Student: The target is a DUF1573 domain-containing protein from Bacteroidota, possibly one domain of it, with this sequence: MIIKKQVKTSCMRVLFITVLLATGLCSCNSEPSVLEIKGSDDSGSPEIKFTQLVHDFGKIEEGEKVACVFIFKNSGNKDLLISSATTSCGCTVPEFDDKPIPPGGDGKVEVVFDSVYRHGAQNKTITIMSNASKPMVILRIKAEVITKN
The starting binder is an 87-residue minibinder: SDEALDREIRRIIKQYIEQYEEMRKEFDEDLEKTKKNKDASEEDIRDFKKEMKEELELYKKLFEKWFNKKFGLDFEKELEKYLKENQ

Predicted complex (target, then binder):
């Protein structure tokens, strides 16, 4: 009563197995039970992939508020969750969707930059924390704030 | 296993170093552009330098806080260990 498998056994079908049995031999055995290793699908992680990491507003006049959107995809095989978006000052305000994003899903980070009391080159970072295998992603915004005449 | 954890820690520290150096390199490039801009004042250059330092320090602080919480380890100690081993 055995086998089947085992016939099966296993390995063999792999190489040879096509072969015997009419003689009712012995079989069987072999499979390597099989097989072999299974369950490679229990590994994996969410992955976060932005379409761009840098947005340049160009020249803006002091006092302007400007905004951009960073689009990303969960390119992994587990749900992606953004836990925070952090900046160095209140001049740069990020907003993000705090709901889980399924594999293949899209999301966004909206960023507003307030140029009041600033002049010259600006390069501000937004640090995105998530449960992805790379847990920190840096987004940047750039501007050149010029004097209003 | 302890070996798997050690490999994960080393991988994560390597990622931190690569990201930090990428940020620093991009900031240095932008600083050089600012120095060549005839409309940029000395104050503009000085403010940009100061703010670049603040951005890098914030990144380090956020990474350290996350790392210490996730692993129950001292990020500065693990970073120093990694740097010595990879000189």
């Amino acid at each position: 009563m055995i086998i089947k498998k085992q016939v099966k056994t296993s390995c063999m079908r792999v190489l040879f197995i096509t072969v015997l049995l009419a003689t009712g031999l012995c079989s069987c055995n072999s499979e390597p039970s099989v097989l072999e290793i299974k369950g490679s699908d229990d590994s994996g992680s969410p992955e976060i992939k932005f379409t761009q990491l840098v947005h340049d507003f160009g020249k803006i006049e002091e006092g302007e508020k400007v905004a951009c959107v960073f689009i990303f995809k969960n390119s992994g095989n587990k749900d992606l969750l953004i836990s925070s978006a952090t900046t160095s000052c209140g001049c740069t305000v990020p907003e993000f969707d705090d709901k889980p994003i399924p594999p293949g899903g899209d999301g966004k980070v909206e960023v507003v930059f307030d140029s009041v009391y600033r002049h010259g080159a600006q390069n501000k970072t937004i640090t995105i924390m998530s449960n992805a295998s790379k847990p920190m992603v840096i987004l940047r915004i750039k501007a050149e704030v010029i004097t209003k005449n | 296993s302890d070996e798997a954890l050690d490999r994960e820690i080393r991988r994560i520290i390597k990622q931190y170093i690569e990201q930090y150096e990428e940020m620093r390199k991009e900031f240095d490039e932008d600083l050089e552009k600012t120095k060549k801009n005839k409309d940029a004042s000395e104050e503009d250059i000085r403010d940009f330098k100061k703010e670049m330092k603040e951005e890098l320090e914030l990144y380090k602080k956020l990474f350290e806080k996350w790392f210490n919480k996730k692993f129950g380890l001292d990020f500065e100690k693990e970073l120093e260990k990694y740097l010595k081993e990879n000189q």
What is the target, and where does the binder sit on it?

Tutor: DUF marks a domain of unknown function. The site is a set of β-strands plus nearby loops. It has a greasy part (M129, P135, M136, I138), a polar stretch (T86, N123, T125, T127) and several positive charges (R118, K124, K134, R140, K142). Two binder helices lie across it: helix 1 carries residues such as M23, F27 and D30, and helix 2 carries F48, E51, E55, Y59 and W66. The structures, and every gain, loss or tie we discuss, are computed estimates, not measurements.

Student: The first candidate pairs two mutations, R to Q at position 11 in helix 1 and W to F at position 66 in helix 2. What do the old residues touch?

Tutor: R11 has no lasting contact with the target, while W66 rests against the target's M129 and P135. Predicted affinity is essentially unchanged, so the start remains the best design so far. F66 keeps both contacts, probably because it is still a large aromatic. The binder does shift, and E55 loses a hydrogen bond to the backbone of T125.

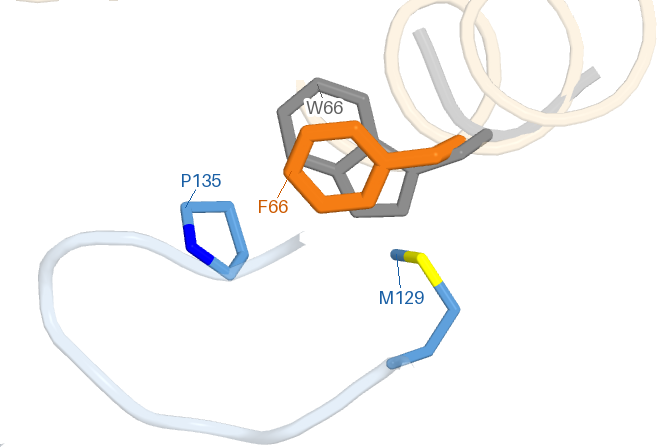
Close-up of W66F with the target's M129 and P135: old side chain gray, new one orange, target residues blue. In every panel, a dashed line is a polar contact in that particular model; the discussion ignores those that don't recur across predictions.

Student: Next is L to P at position 58, in helix 2. L58 sits against the target's T87 and S88. How does it fare?

Tutor: It scores below the best design so far. P58 loses both contacts. Proline fits poorly inside a helix, which may add to the cost. New contacts from R11, I12 and Q15 to the target's S133, P135 and K134 don't make up for it in the prediction.

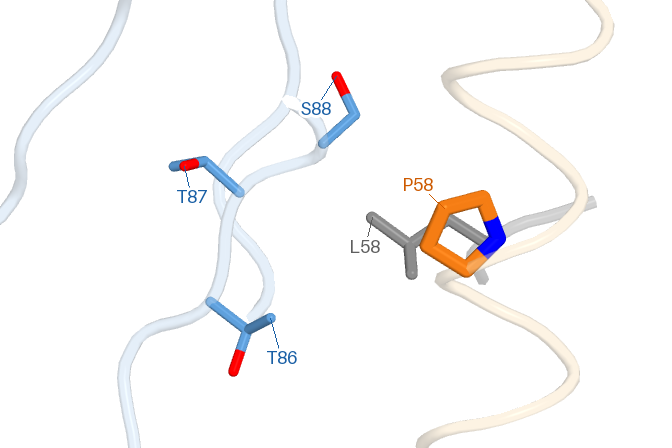
Close-up of L58P with the target's T86, T87 and S88.

Student: And D to W at position 30, in helix 1? D30 hydrogen-bonds to the target's N123 and forms salt bridges with R140 and K142.

Tutor: This candidate is predicted to bind far worse. W30 lies against A121 instead, and the binder shifts. The likely reason is charge: tryptophan cannot pair with two positive residues.

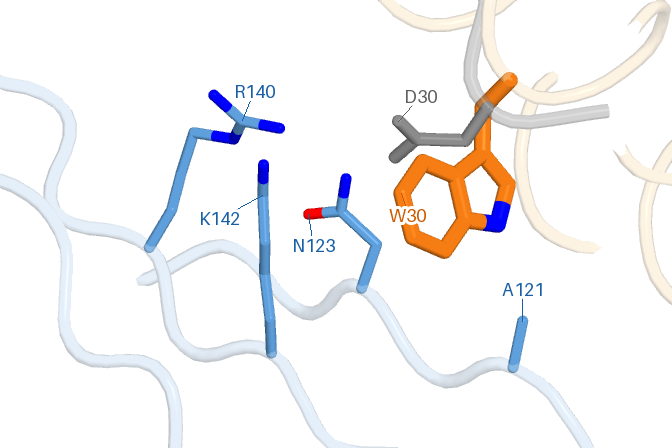
Close-up of D30W with the target's A121, N123, R140 and K142.

Student: Then F to Q at position 27, also in helix 1, where the phenyl ring rests on the target's N123.

Tutor: It falls far behind in the prediction. Q27 makes no lasting contact, the binder shifts, and N37, D44 and F48 lose contacts with E144, H119 and A121. A smaller, polar side chain probably doesn't fill the space the ring did.

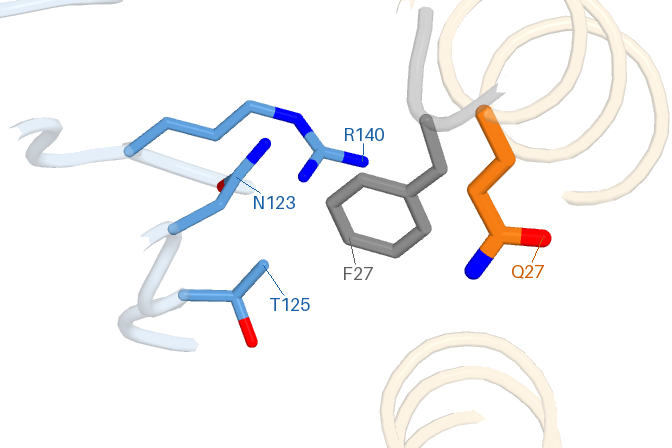
Close-up of F27Q with the target's N123, T125 and R140.

Student: The next candidate has two mutations in helix 2: F to W at position 48 and F to N at position 63. F48 touches the target's A121 and N123; F63 touches M136.

Tutor: It underperforms in silico by a wide margin. Yet W48 keeps both contacts and adds Q122, and N63 still reaches M136. E55 loses its contact with K124's side chain and its hydrogen bond to T125's backbone. That hardly explains so large a drop, and the pair can't be separated here.

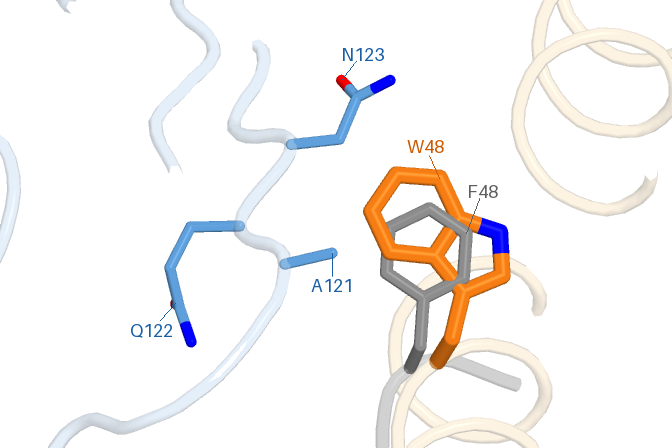
Close-up of F48W with the target's A121, Q122 and N123.

Student: What about R to P at position 11 together with D to L at position 44? R11 still has no lasting contact, and D44, early in helix 2, hydrogen-bonds to the target's H119.

Tutor: Predicted affinity is lower. L44 still rests on H119 but can't hydrogen-bond through its side chain, and P11 touches nothing lasting. Losing that polar contact may matter, as may a proline in helix 1; the candidate doesn't say which.

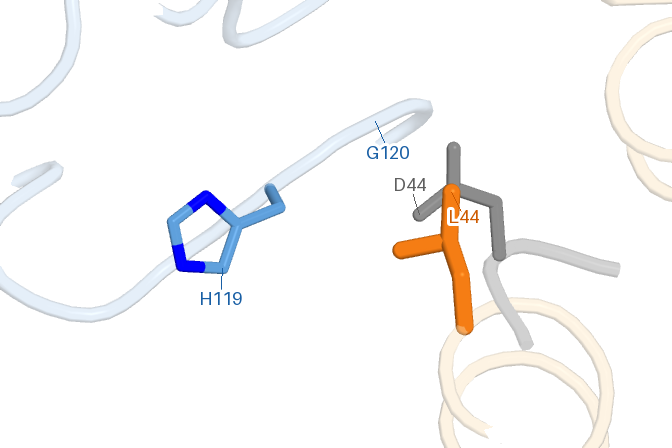
Close-up of D44L with the target's H119 and G120.

Student: Now E to F at position 51, in helix 2. E51 forms salt bridges with the target's R118 and K124.

Tutor: It comes out far behind in the prediction. F51 lies against N123 and K124, the binder shifts, and F48 and E55 lose contacts. The likely problem is a missing negative charge beside two positive ones.

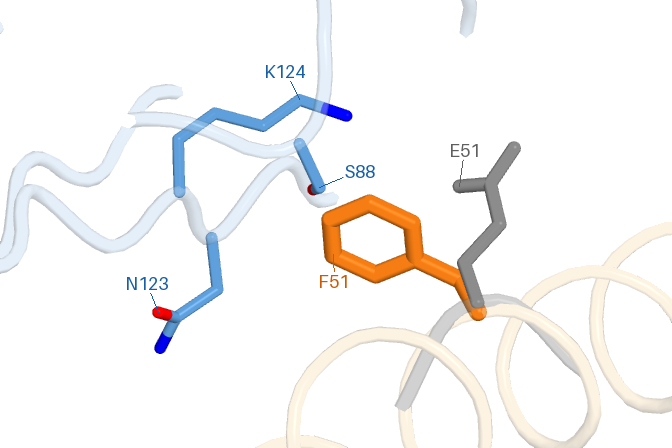
Close-up of E51F with the target's S88, N123 and K124, the old binder laid onto the new pose.

Student: Position 44 again, this time D to Q alone. D44 is the residue hydrogen-bonded to H119.

Tutor: This one ties with the best design so far, which stays in place. Q44 only grazes H119 and G120. R11 and I12 pick up contacts with S133 and P135, while E55 and L58 lose some with T125 and T87. Those changes may offset one another.

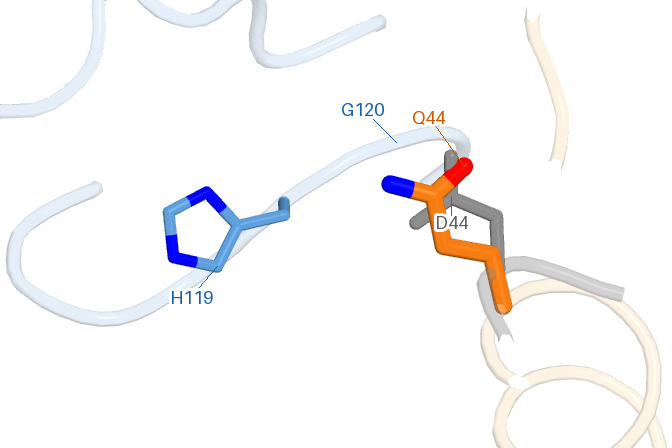
Close-up of D44Q with the target's H119 and G120.

Student: Next, Q to D at position 19 in helix 1 and W to V at position 66. Q19 touches the target's I138; W66 touches M129 and P135.

Tutor: The candidate is predicted to bind much worse. D19 loses I138, whereas V66 keeps both its contacts. The binder shifts, and D30 loses its salt bridges with R140 and K142. A charged residue suits greasy I138 poorly, and valine is much smaller than tryptophan, so either mutation could contribute.

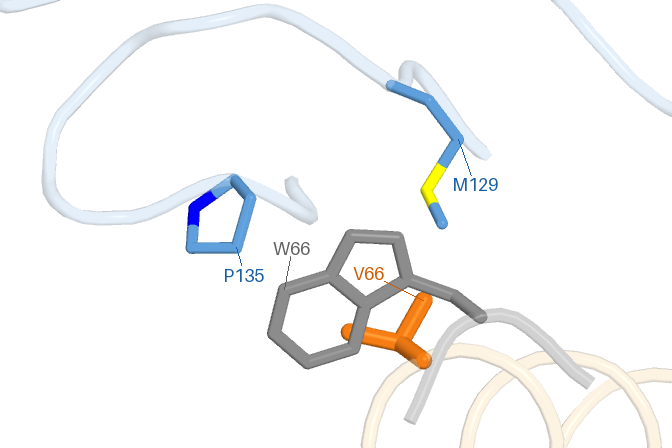
Close-up of W66V with the target's M129 and P135.

Student: And F to M at position 27 with W to I at position 66? F27 rests on N123, and W66 on M129 and P135.

Tutor: Again, it scores far below. M27 finds no lasting contact, I66 keeps only M129, and the binder shifts. Both mutations remove an aromatic ring, which is a plausible cause, but their shares can't be told apart.

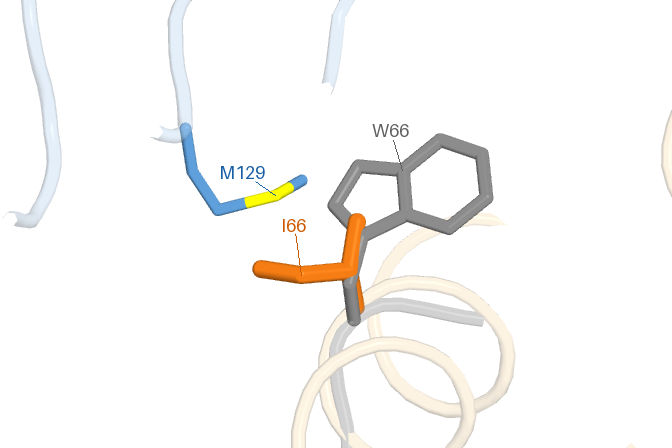
Close-up of W66I with the target's M129, the old binder laid onto the new pose.

Student: Now I to L at position 12, in helix 1. In the starting design I12 has no lasting contact with the target.

Tutor: It outperforms the start in silico and becomes the best design so far, so L12 is carried forward. L12 rests on P135, R11 hydrogen-bonds to S133's backbone, and Q15 reaches K134. E55 loses some contact with K124 and T125. Leucine's different branching may let it reach the greasy proline.

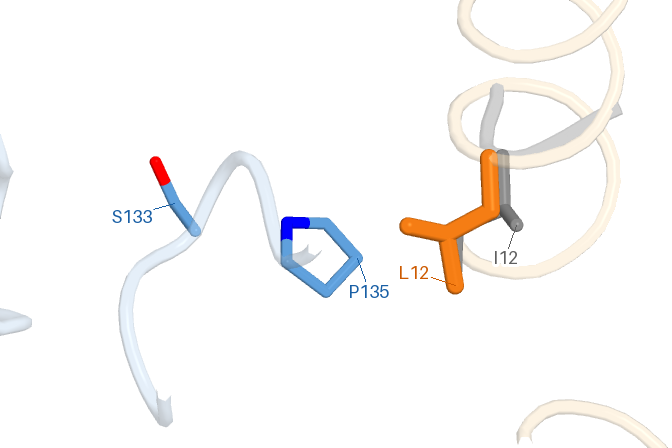
Close-up of I12L with the target's S133 and P135.

Student: On that background, E to Q at position 26 and D to V at position 44. E26, in helix 1, forms a salt bridge with R140; D44 hydrogen-bonds to H119.

Tutor: Predicted affinity is lower than for the L12 design. Q26 keeps a hydrogen bond to R140 but not the charge pairing, and V44 makes no lasting contact. Lost polarity and charge are a fair suspicion, with the blame unassigned.

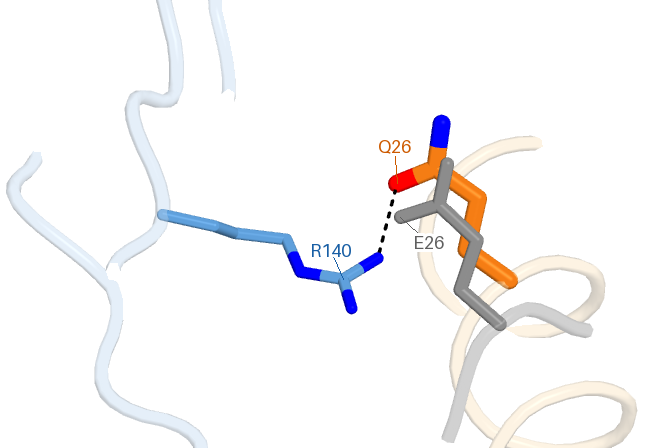
Close-up of E26Q with the target's R140.

Student: F to N at position 63 returns, now without a change at 48. F63 rests on M136.

Tutor: It comes out level, so the L12 design stays. N63 still touches M136, and W66 now reaches M136 too, which may help compensate. This points to F48W as the costlier half of the earlier pair, though the backgrounds differ.

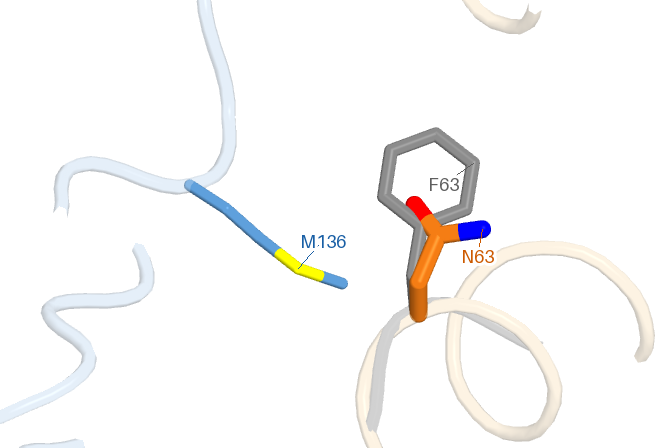
Close-up of F63N with the target's M136.

Student: What of R to Q at position 11 alone? R11 now hydrogen-bonds to the backbone of S133.

Tutor: This candidate scores below the best design so far. Q11 has no lasting contact, and Q15 lets go of K134. Glutamine is shorter than arginine and may not reach S133.

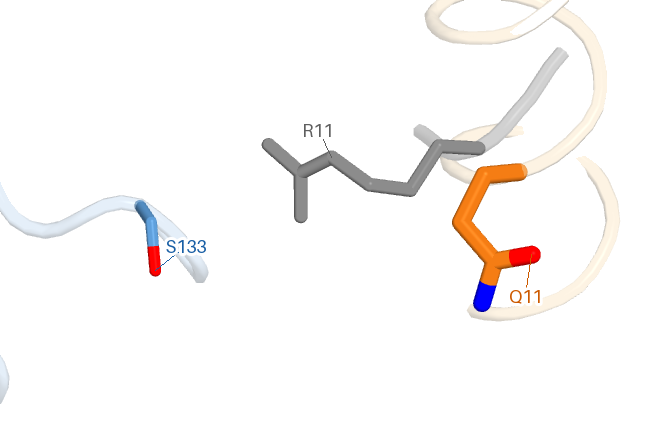
Close-up of R11Q with the target's S133.

Student: Two mutations in helix 2 next: E to D at position 51 and E to D at position 55. E51 pairs with R118 and K124; E55 hydrogen-bonds to S88 and T125.

Tutor: It comes out ahead in the prediction and becomes the best design so far, so D51 and D55 join L12. D51 keeps R118 but drops K124, which D55 picks up while holding S88 and T125. E26 and D30 lose salt bridges with R140. The shorter acids preserve the negative charge, but the contacts don't show which mutation helps.

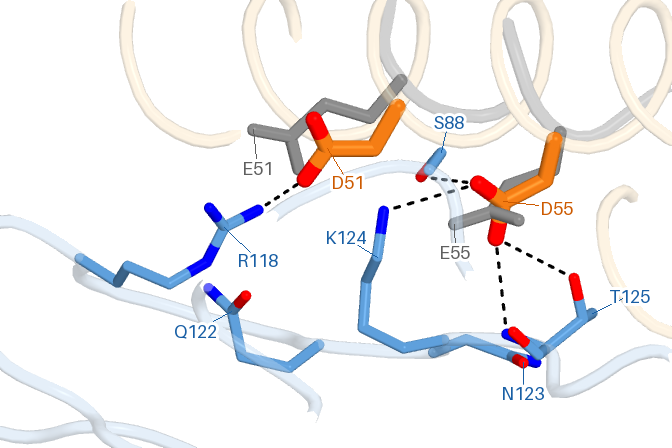
Close-up of E51D and E55D with the target's S88, R118, Q122, N123, K124 and T125.

Student: Then E to Q at position 22, in helix 1, where E22 is only at the fringe of R140.

Tutor: No real difference is predicted, and the best design so far is kept. Q22 touches nothing lasting. E26 and D30 regain salt bridges with R140, and K124's partner switches from D55 to D51. A residue so marginal probably has little to lose.

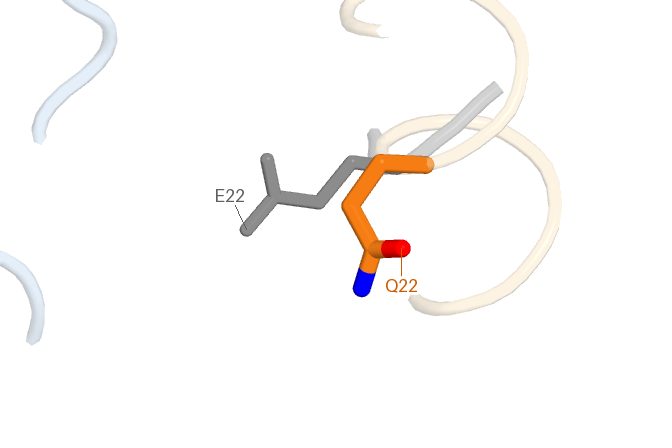
Close-up of E22Q, with no target residue close enough to be drawn.

Student: And Q to W at position 15, in helix 1? Q15 touches K134.

Tutor: It is predicted to bind worse. W15 touches K134, P135 and M136, but R11, L12 and Q19 lose S133, P135 and I138. The bulky ring may crowd out its neighbours' contacts.

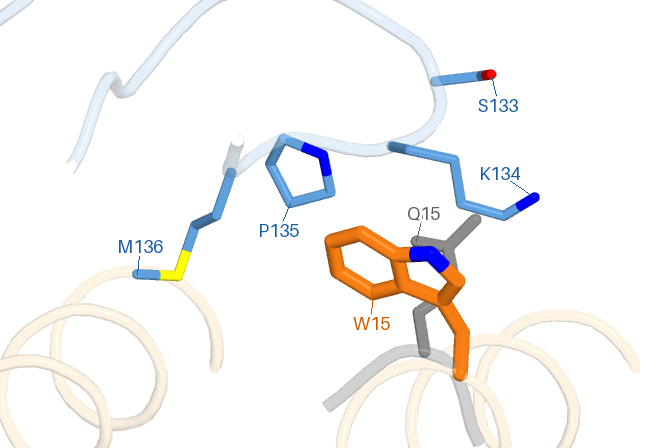
Close-up of Q15W with the target's S133, K134, P135 and M136.

Student: Which design is best overall?

Tutor: The one with L12, D51 and D55, predicted to bind far better than the start: SDEALDREIRRLIKQYIEQYEEMRKEFDEDLEKTKKNKDASEEDIRDFKKDMKEDLELYKKLFEKWFNKKFGLDFEKELEKYLKENQ

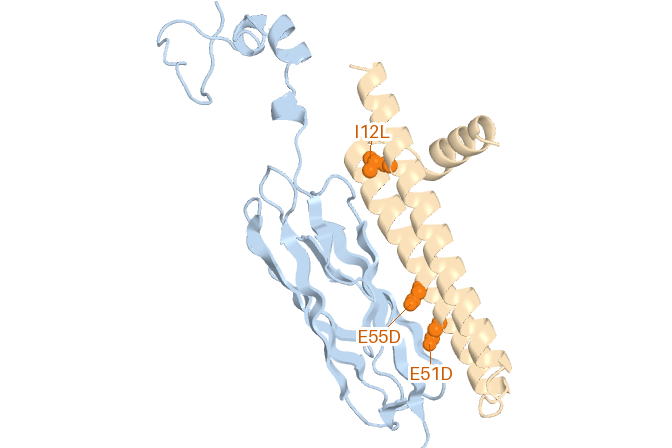
The whole final complex, target pale blue and binder pale orange, with the side chains that differ from the start as orange spheres.

Student: So what does this target want from a binder?

Tutor: The predictions favor acids facing its positive charges. D30 should stay acidic near K142, and position 51 near R118, where aspartate serves but phenylalanine does badly. Aspartate also works at 55, tested only alongside 51. E26 probably belongs here too, though its one test was shared.

They favor F27 against N123 and T125, since neither glutamine nor methionine holds that contact. At 66, beside M129 and P135, a large aromatic looks safest: phenylalanine ties, while valine and isoleucine appear only in poor pairs. F48 is best left alone, with some doubt, and 63 tolerates asparagine.

Along helix 1, keep leucine at 12 for P135, arginine at 11 for S133 once L12 is present, and a modest polar residue at 15 rather than tryptophan. In helix 2, keep L58 near T86, T87 and S88, and avoid proline there. Position 44, near H119, accepts glutamine, while its greasy replacements appear only in weaker pairs. Position 22 matters little.

The broad lesson is to match charge and shape, and to check what the neighbours lose: in these predictions, an added contact often fails to pay for those it displaces.